Side-chain swaps in a minibinder against an I36 peptidase inhibitor

The target was a protein of peptidase inhibitor family I36, from Actinomycetes.

Target sequence: MRNFAASVTGMTLALGALSLTVAPTATAATSCPSGTVCIRETNGTILDKNIFRSYGPHNLSNVTGVRVVVNNQTGGAAFQLCLGYNGTNCGDENRDTGEYPPHDMTPINSLYLVR

Starting binder sequence: YSNYKDKLVKIIESKKEKAKSGGSAGVAALKAEVESYIELFETYFPNNKDGKEIIKELREILAEL

Predicted complex (target, then binder):
């Protein structure tokens, strides 16, 4: 017999201008929009900064550790993972749509969307 | 020009020494990490010159573990 833990952890908001309420601009999503390539976090969410739409290179920021790449582009478009920034030193083109196997993407510095 | 290859190898070599001091569990964890990187490069970079070199270096490290 026991009721749960109470839980109300009061979120006392702080104060200070330094409260980075910018925080998680991470409007997280669980699906990758049509026409994009996304990088899904291991907890299943997709941060807005990791939704890529325009063709060409996209530098990655704070993509370290295991992630899932989702190719939801249309028209048979591909993506490449690139070892350098600015779409340099890229691997093979990947045109299959859907979720790719999870991999540790720490060595990856940019993503290139290919028409 | 990014030095991504040198960074990865240096990080793994540093972890190798720490793993040995952590006993067999530390070594097993590093083996899994190196295998995970090999899988990444084999999947996405099998025709990339630097990717092939990185795979070779990672396999040598793995064989020493």
């Amino acid at each position: 017999m026991r009721n749960f833990a109470a839980s109300v952890t009061g979120m006392t908001l702080a104060l200070g201008a330094l409260s980075l309420t910018v925080a998680p601009t991470a409007t997280a999503a669980t699906s990758c929009p049509s026409g994009t390539v996304c990088i899904r976090e291991t907890n299943g969410t997709i941060l807005d900064k990791n939704i890529f739409r325009s063709y060409g290179p996209h530098n990655l920021s704070n993509v370290t550790g295991v992630r899932v790449v989702v190719n939801n582009q249309t028209g048979g478009a591909a993506f490449q993972l690139c070892l350098g920034y600015n779409g340099t030193n890229c691997g093979d083109e990947n045109r299959d749509t859907g979720e790719y196997p999870p991999h540790d993407m720490t060595p990856i510095n940019s993503l290139y969307l290919v028409r | 020009y990014s030095n991504y290859k040198d960074k990865l190898v240096k990080i793994i070599e540093s972890k190798k020494e720490k793993a040995k001091s952590g006993g067999s569990a530390g070594v097993a964890a590093l083996k899994a990490e190196v295998e995970s990187y090999i899988e990444l490069f084999e999947t996405y970079f099998p025709n990339n010159k630097d990717g092939k070199e990185i795979i070779k270096e990672l396999r040598e490290i793995l064989a020493e573990l």

Every structure and outcome described here came from computation, not from measurement.

Trial 1. The starting design, as the first incumbent, received Leu40Gln + Phe41Trp + Phe45Trp. In its second helix, Leu40 touched target His103, Pro107 and Ile108, and Phe41 touched Leu83 and Pro107. In the following loop, Phe45 lay against the target's Leu81, Cys82, Leu83, Cys90, Gly91 and Ile108. The variant was predicted to bind far worse. No reliable complex emerged, perhaps because glutamine was too polar and the tryptophans too bulky for this largely hydrophobic patch.

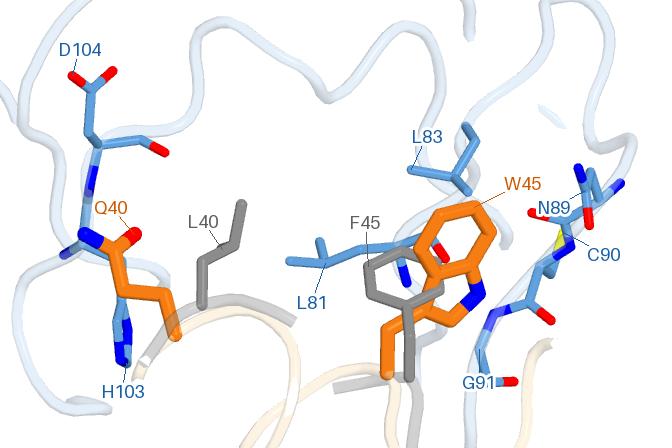
Phe45Trp and Leu40Gln overlaid on the incumbent's pose near target Leu81, Leu83 and His103, with old side chains gray, new ones orange and target residues blue. Here and below, any dashes link polar atoms that lie close in one sampled model; the discussion ignores those that don't recur across predictions.

Trial 2. The swaps were Tyr1His + Tyr44Ser + Asn48Leu. Tyr1 had no steady partner, whereas Tyr44 nestled among target Phe79, Leu81, Asn94, Tyr100 and His103, its backbone hydrogen-bonded to that of Asp92. Asn48 hydrogen-bonded to target Asn89 and the Cys90 backbone. These changes were expected to hurt greatly. The binder's position became uncertain; serine probably could not fill the ring's space, and leucine's side chain could not form hydrogen bonds.

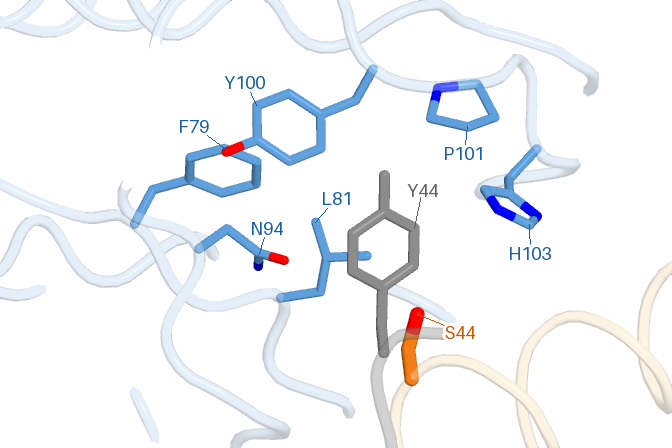
Tyr44Ser among target Phe79, Leu81, Asn94, Tyr100 and His103.

Trial 3. Tyr37His + Asn47Lys altered the partners of target aspartates. Tyr37, in the second helix, hydrogen-bonded to target Asp104 and touched Pro107, while the loop's Asn47 hydrogen-bonded to target Asp92. Predicted binding was worse. His37 still touched Asp104 and Lys47 touched Asp92, but neither hydrogen-bonded, and although binder Tyr4 now reached Pro107, His37 did not. A complementary charge apparently could not make up for those losses.

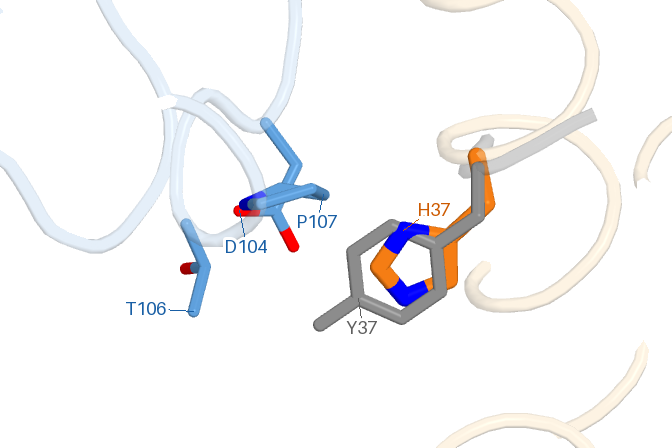
Tyr37His beside target Asp104, Thr106 and Pro107.

Trial 4. Leu40Lys + Asn48Thr replaced the leucine lying against target His103, Pro107 and Ile108 and the asparagine bonded to target Asn89 and Cys90. The pair was expected to hurt badly, and the binder could not be placed with confidence. Burying a charge may have been costly, and threonine may have been too short to keep the hydrogen bonds.

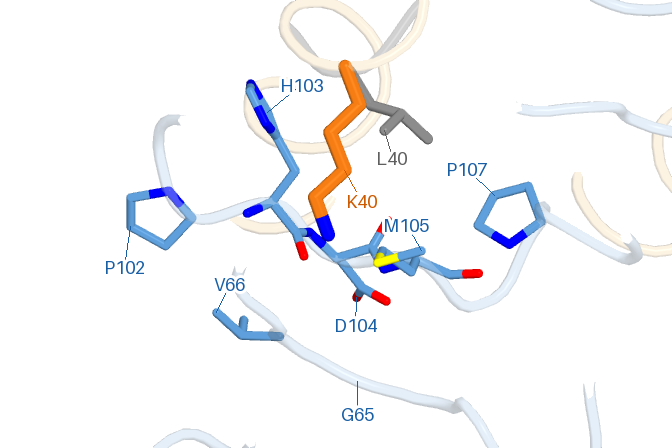
Leu40Lys overlaid on the incumbent's pose near target His103, Asp104 and Pro107.

Trial 5. In Val9Ile + Val34Ile + Leu40Phe, the valines of the first and second helices had no steady target contact, and Leu40 met target His103, Pro107 and Ile108. The variant was predicted to bind better and became the incumbent. Phe40 kept His103 and Ile108 and exchanged Pro107 for Leu81. Binder Tyr4 moved from target Leu83 to Thr106 and Pro107, Tyr1 took up Leu83, Tyr37 lost its hydrogen bond, and Thr43 left target His103. The gain could have come from the ring's longer reach or from the isoleucines adjusting the helices.

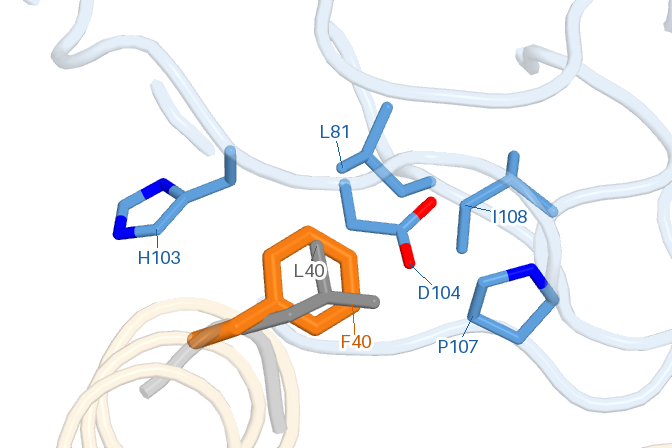
Leu40Phe beside target Leu81, His103, Pro107 and Ile108.

Trial 6. Next came Tyr1Trp + Phe41Tyr + Asn48Ser. Tyr1 rested on target Leu83 and Phe41 on target Pro107, with Asn48 bonded to target Asn89 and Cys90. This design was predicted to bind far worse. Trp1 covered both Leu83 and Pro107, but Tyr41 only grazed Pro107 and Ser48 held no lasting contact. The lost hydrogen bonds, or a hydroxyl in a nonpolar spot, probably outweighed any gain at the terminus.

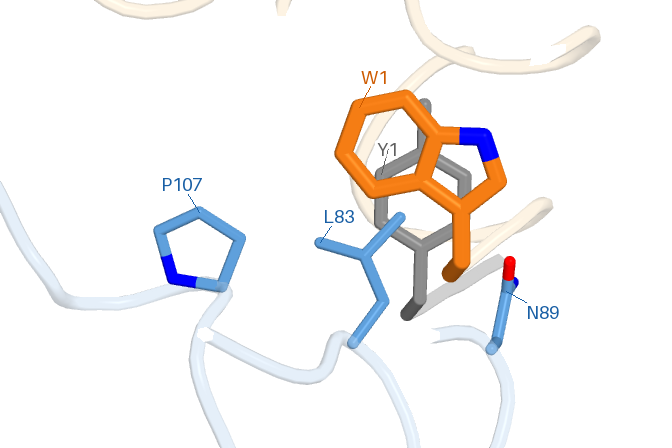
Tyr1Trp near target Leu83, Asn89 and Pro107.

Trial 7. Pro46Tyr + Asp50Leu changed the loop proline that touched target Asp92 and the third-helix aspartate that hydrogen-bonded to target Asn89. Much worse binding was predicted, with no dependable model of the complex. Removing proline may have loosened the loop, and leucine offered Asn89 no polar partner.

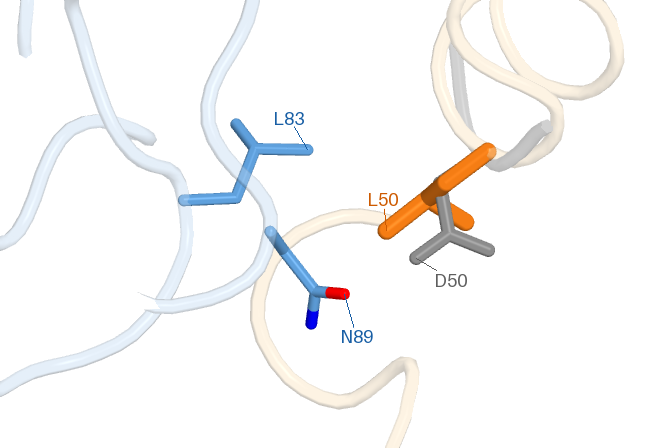
Asp50Leu near target Leu83 and Asn89.

Trial 8. Leu8Ile + Glu33Leu involved positions in the first and second helices, neither in steady contact with the target. Predicted binding was essentially unchanged, and the incumbent stayed. Ile8 reached target Pro107, and binder Lys7 touched target Thr106 and hydrogen-bonded to Asn109, while Leu33 remained unengaged. Binder Tyr4 left Thr106 and replaced Tyr1 on target Leu83, so gains and losses may have cancelled.

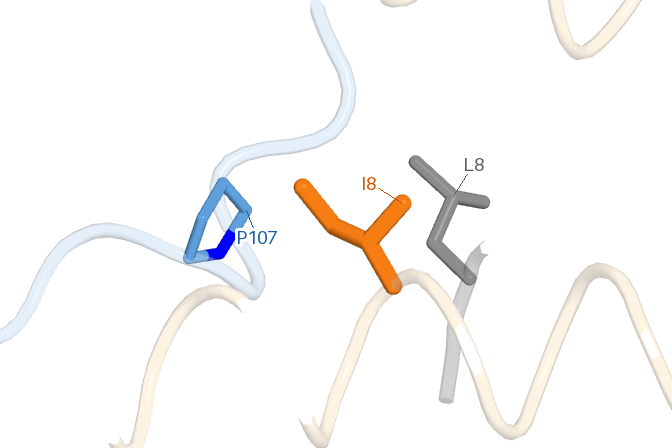
Leu8Ile beside target Pro107.

Trial 9. The incumbent received Glu39Gln + Phe45Asp + Asn47Leu. Glu39 only brushed target His103, Phe45 sat among target Leu81, Leu83, Cys90, Gly91 and Ile108, and Asn47 bonded to target Asp92. The swaps were expected to hurt severely. No trustworthy arrangement was found. A carboxylate in the ring's hydrophobic site was the likeliest cause, although losing the bond to Asp92 could have contributed.

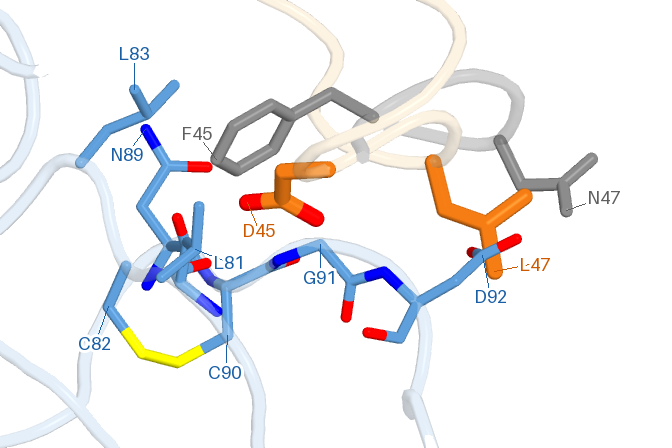
Phe45Asp and Asn47Leu overlaid on the incumbent's pose near target Leu81, Leu83 and Asp92.

Trial 10. Tyr4Asn + Phe45Asp + Asn48Leu replaced the first-helix tyrosine on target Thr106 and Pro107, the ring by target Leu81 and Leu83, and the amide bonded to target Asn89 and Cys90. Binding was predicted to be far worse, and the complex was poorly defined. The loop's chemistry seemed inverted, with a charge facing nonpolar residues and a hydrocarbon facing polar groups.

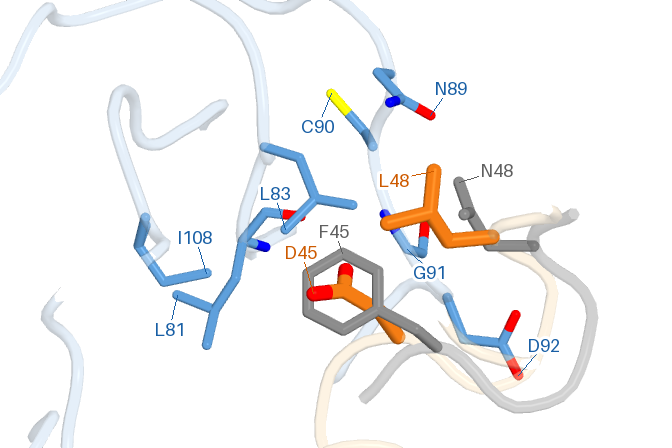
Phe45Asp and Asn48Leu overlaid on the incumbent's pose near target Leu81, Leu83, Asn89 and Cys90.

Trial 11. With Glu39Trp + Tyr44Leu + Pro46Arg, the changes clustered at the end of the second helix. Glu39 skimmed target His103, Tyr44 met target Phe79, Leu81, Asn94 and Tyr100, and Pro46 touched target Asp92. The variant was predicted to bind much worse and had no convincing placement. Leucine may have been a poor substitute for a flat aromatic ring, though either accompanying swap could also have been responsible.

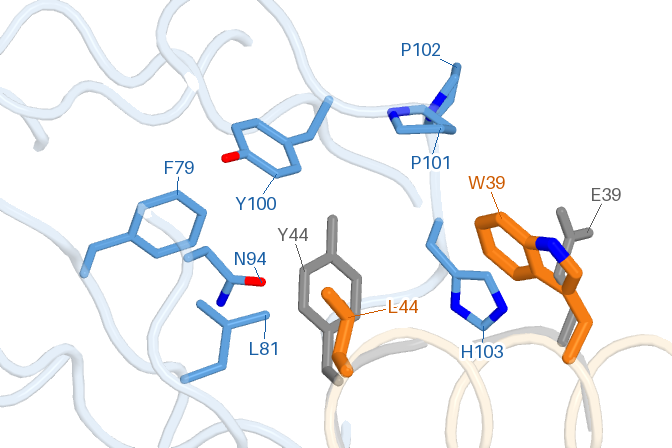
Tyr44Leu and Glu39Trp near target Phe79, Leu81, Tyr100 and His103.

Trial 12. Tyr4Glu + Glu39Pro + Phe45Asp altered, respectively, the contact with target Thr106 and Pro107, the faint one with His103, and the hydrophobic one around Leu81 and Leu83. The set was expected to hurt greatly. Its contacts could not be established. Besides placing a charge at position 45, it put proline within the second helix, which probably disturbed the backbone hydrogen bonding.

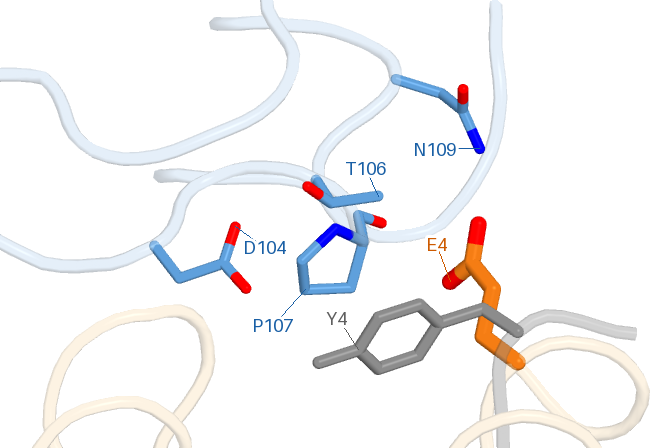
Tyr4Glu overlaid on the incumbent's pose near target Thr106, Pro107 and Asn109.

Trial 13. The swaps were Phe40Arg + Phe45Ile + Asp50Val. Both rings touched target Leu81 and Ile108, among other residues, and Asp50 bonded to target Asn89. Far worse binding was predicted, without a reliable bound structure. Isoleucine kept position 45 nonpolar, but its smaller size, the charge at 40 and the missing partner for Asn89 were all plausible causes.

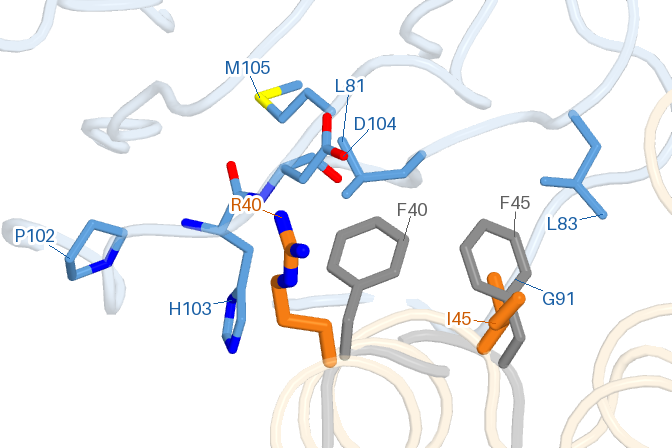
Phe45Ile and Phe40Arg overlaid on the incumbent's pose near target Leu81, Leu83 and His103.

Trial 14. Tyr4Asp + Tyr37Trp replaced one tyrosine lying on target Thr106 and Pro107 and another lying on target Asp104. The pair was expected to help and was carried forward. Asp4 hydrogen-bonded to target Asn109, while Trp37 spanned Asp104 and Pro107. The larger indole may have taken over covering the proline, leaving position 4 free for a polar interaction, but neither swap was tested alone.

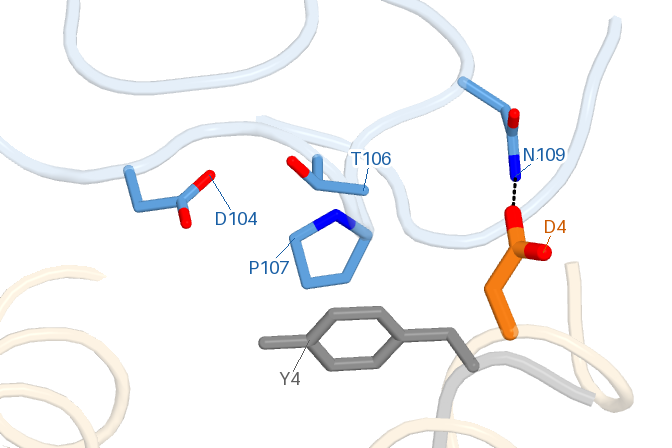
Tyr4Asp near target Thr106, Pro107 and Asn109.

Trial 15. Asn3Glu + Leu8Ile + Ile11Tyr changed first-helix residues that had no steady target partners. The variant was predicted to bind worse. Ile8 touched target Pro107, while Glu3 and Tyr11 found no lasting contact. The interface contacts did not explain the decline.

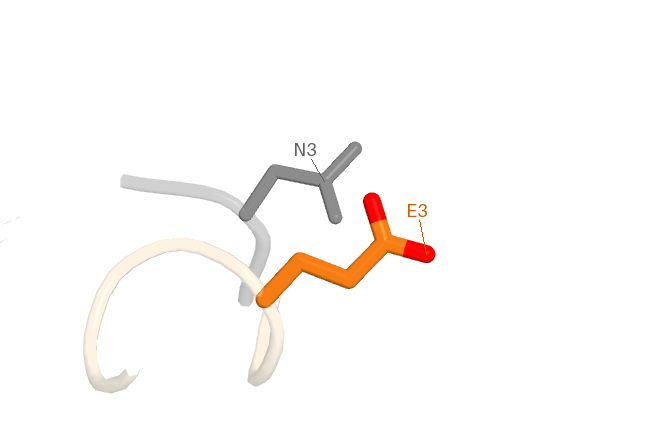
Asn3Glu, with no target residue near enough to be drawn.

Trial 16. Phe40His + Phe45Asn exchanged the ring against target Leu81, His103 and Ile108 and its neighbor, which extended to target Leu83, Cys90 and Gly91. Together they were expected to hurt badly, and no clear binding mode remained. Both replacements were smaller and more polar, and probably gained too little from this hydrophobic surface to pay for shedding water.

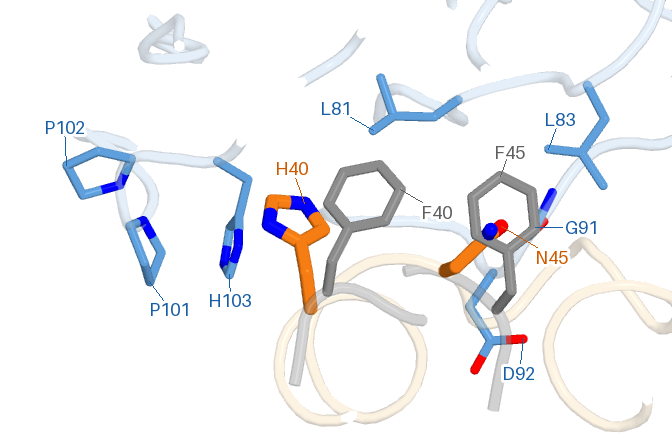
Phe40His and Phe45Asn overlaid on the incumbent's pose near target Leu81, Leu83 and His103.

Trial 17. In Tyr1Trp + Trp37Tyr + Tyr44Val, the outgoing Tyr1 lightly brushed target Leu83, Gly84, Pro107 and Asn109. Trp37 covered target Asp104 and Pro107, and Tyr44 occupied the site lined by target Phe79, Leu81, Asn94 and Tyr100. Predicted binding was far worse, and the binder's orientation was unresolved. Valine was probably too small for that site, though the reversal at 37 may have added to the loss.

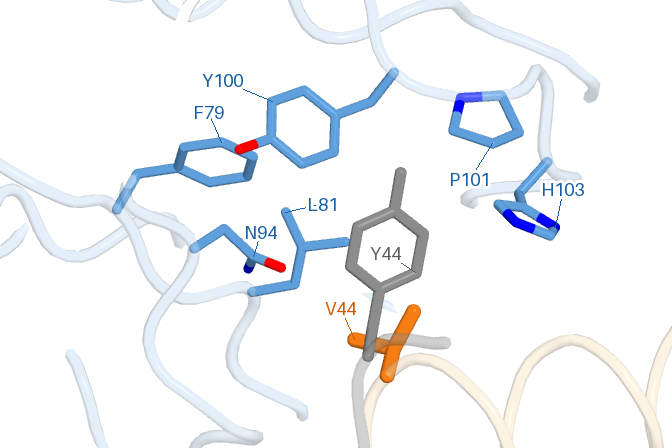
Tyr44Val among target Phe79, Leu81, Asn94 and Tyr100.

Trial 18. The incumbent received Tyr1Asn + Leu8Ile + Phe40Leu. Tyr1 made only glancing contacts, Leu8 had no steady one, and Phe40 touched target Leu81, His103 and Ile108. Predicted to bind better, this variant became the incumbent. Asn1 grazed target Asn89, Ile8 lay on Leu83 and Pro107, and Leu40 again met His103, Pro107 and Ile108. Binder Asp4 now touched Leu83 and hydrogen-bonded to Asn89, although binder Glu33 came near the like-charged target Asp104. Ile8 had not brought a gain in earlier combinations, and Phe40 had been part of one, so the benefit probably depended on how these residues fitted together.

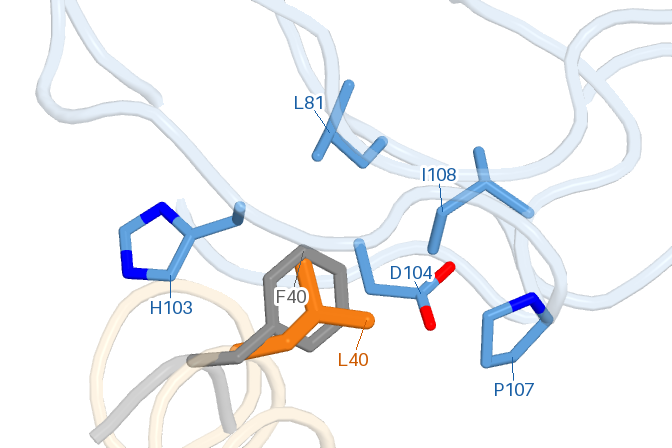
Phe40Leu beside target Leu81, His103, Pro107 and Ile108.

Trial 19. The swaps were Asp4Tyr + Gly23Asp + Trp37Tyr. Asp4 engaged target Leu83 and Asn89, Gly23 lay in a loop without steady target contact, and Trp37 now hydrogen-bonded to target Asp104 while covering Thr106 and Pro107. The variant was predicted to bind far worse. Tyr4 touched Leu83 and Pro107 but made no bond to Asn89, and Tyr37 kept the Asp104 bond and Pro107 but missed Thr106. Binder Lys7 reached Thr106, while Ile8 left Leu83. This supported the value of Asp4 and Trp37 as a pair, though replacing the flexible glycine may also have mattered.

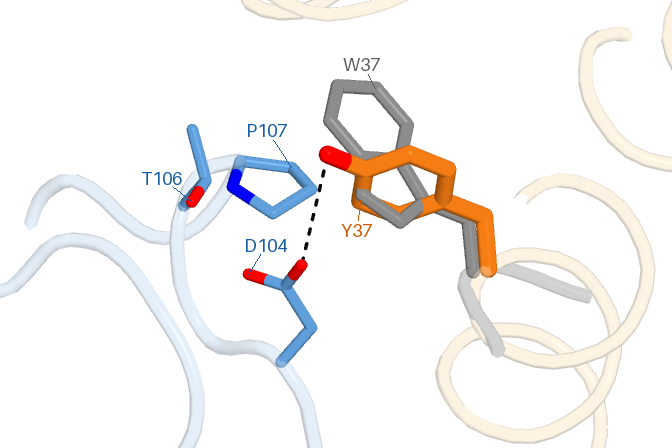
Trp37Tyr beside target Asp104, Thr106 and Pro107.

The best design was that of trial 18, which differed from the start by Tyr1Asn + Tyr4Asp + Leu8Ile + Val9Ile + Val34Ile + Tyr37Trp. It was predicted to bind far better than the starting design, and its interface was modelled with confidence.

Final binder sequence: NSNDKDKIIKIIESKKEKAKSGGSAGVAALKAEIESWIELFETYFPNNKDGKEIIKELREILAEL

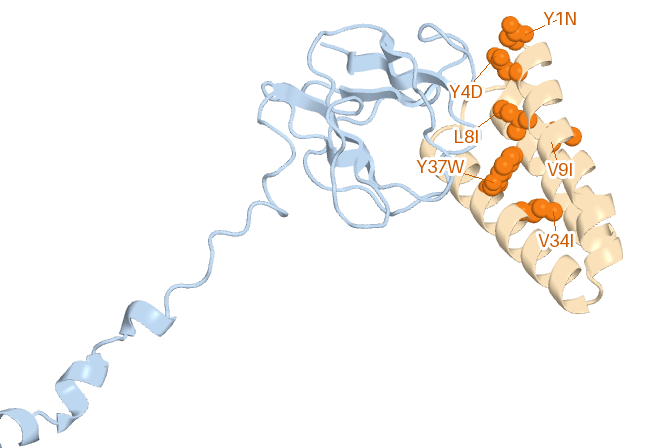
The whole final complex, with the target pale blue, the binder pale orange and the side chains that differ from the start as orange spheres.

For this target, the predictions favored a hydrophobic center on the binder: Tyr44 against target Phe79, Leu81 and Tyr100, Phe45 against target Leu81, Leu83 and Ile108, and Phe41 on target Pro107. Position 40 accepted either leucine or phenylalanine beside target His103 and Ile108. Around that center they favored short polar side chains, with binder Asn47 bonding to target Asp92, and binder Asp4, Asn48 and Asp50 to target Asn89. A broad tryptophan at 37, over target Asp104, Thr106 and Pro107, was preferred together with Asp4, whereas the worth of Ile8 seemed to depend on the accompanying swaps.

The predictions disfavored designs with polar or charged residues at binder position 40, nonaromatic residues at 44, or any tested replacement of Phe45, including the hydrophobic isoleucine and tryptophan. They also disfavored designs that gave up Pro46 or the hydrogen-bonding side chains of Asn47, Asn48 and Asp50. Because every trial combined swaps, these preferences are best supported where they recurred, at positions 40, 44, 45 and 48.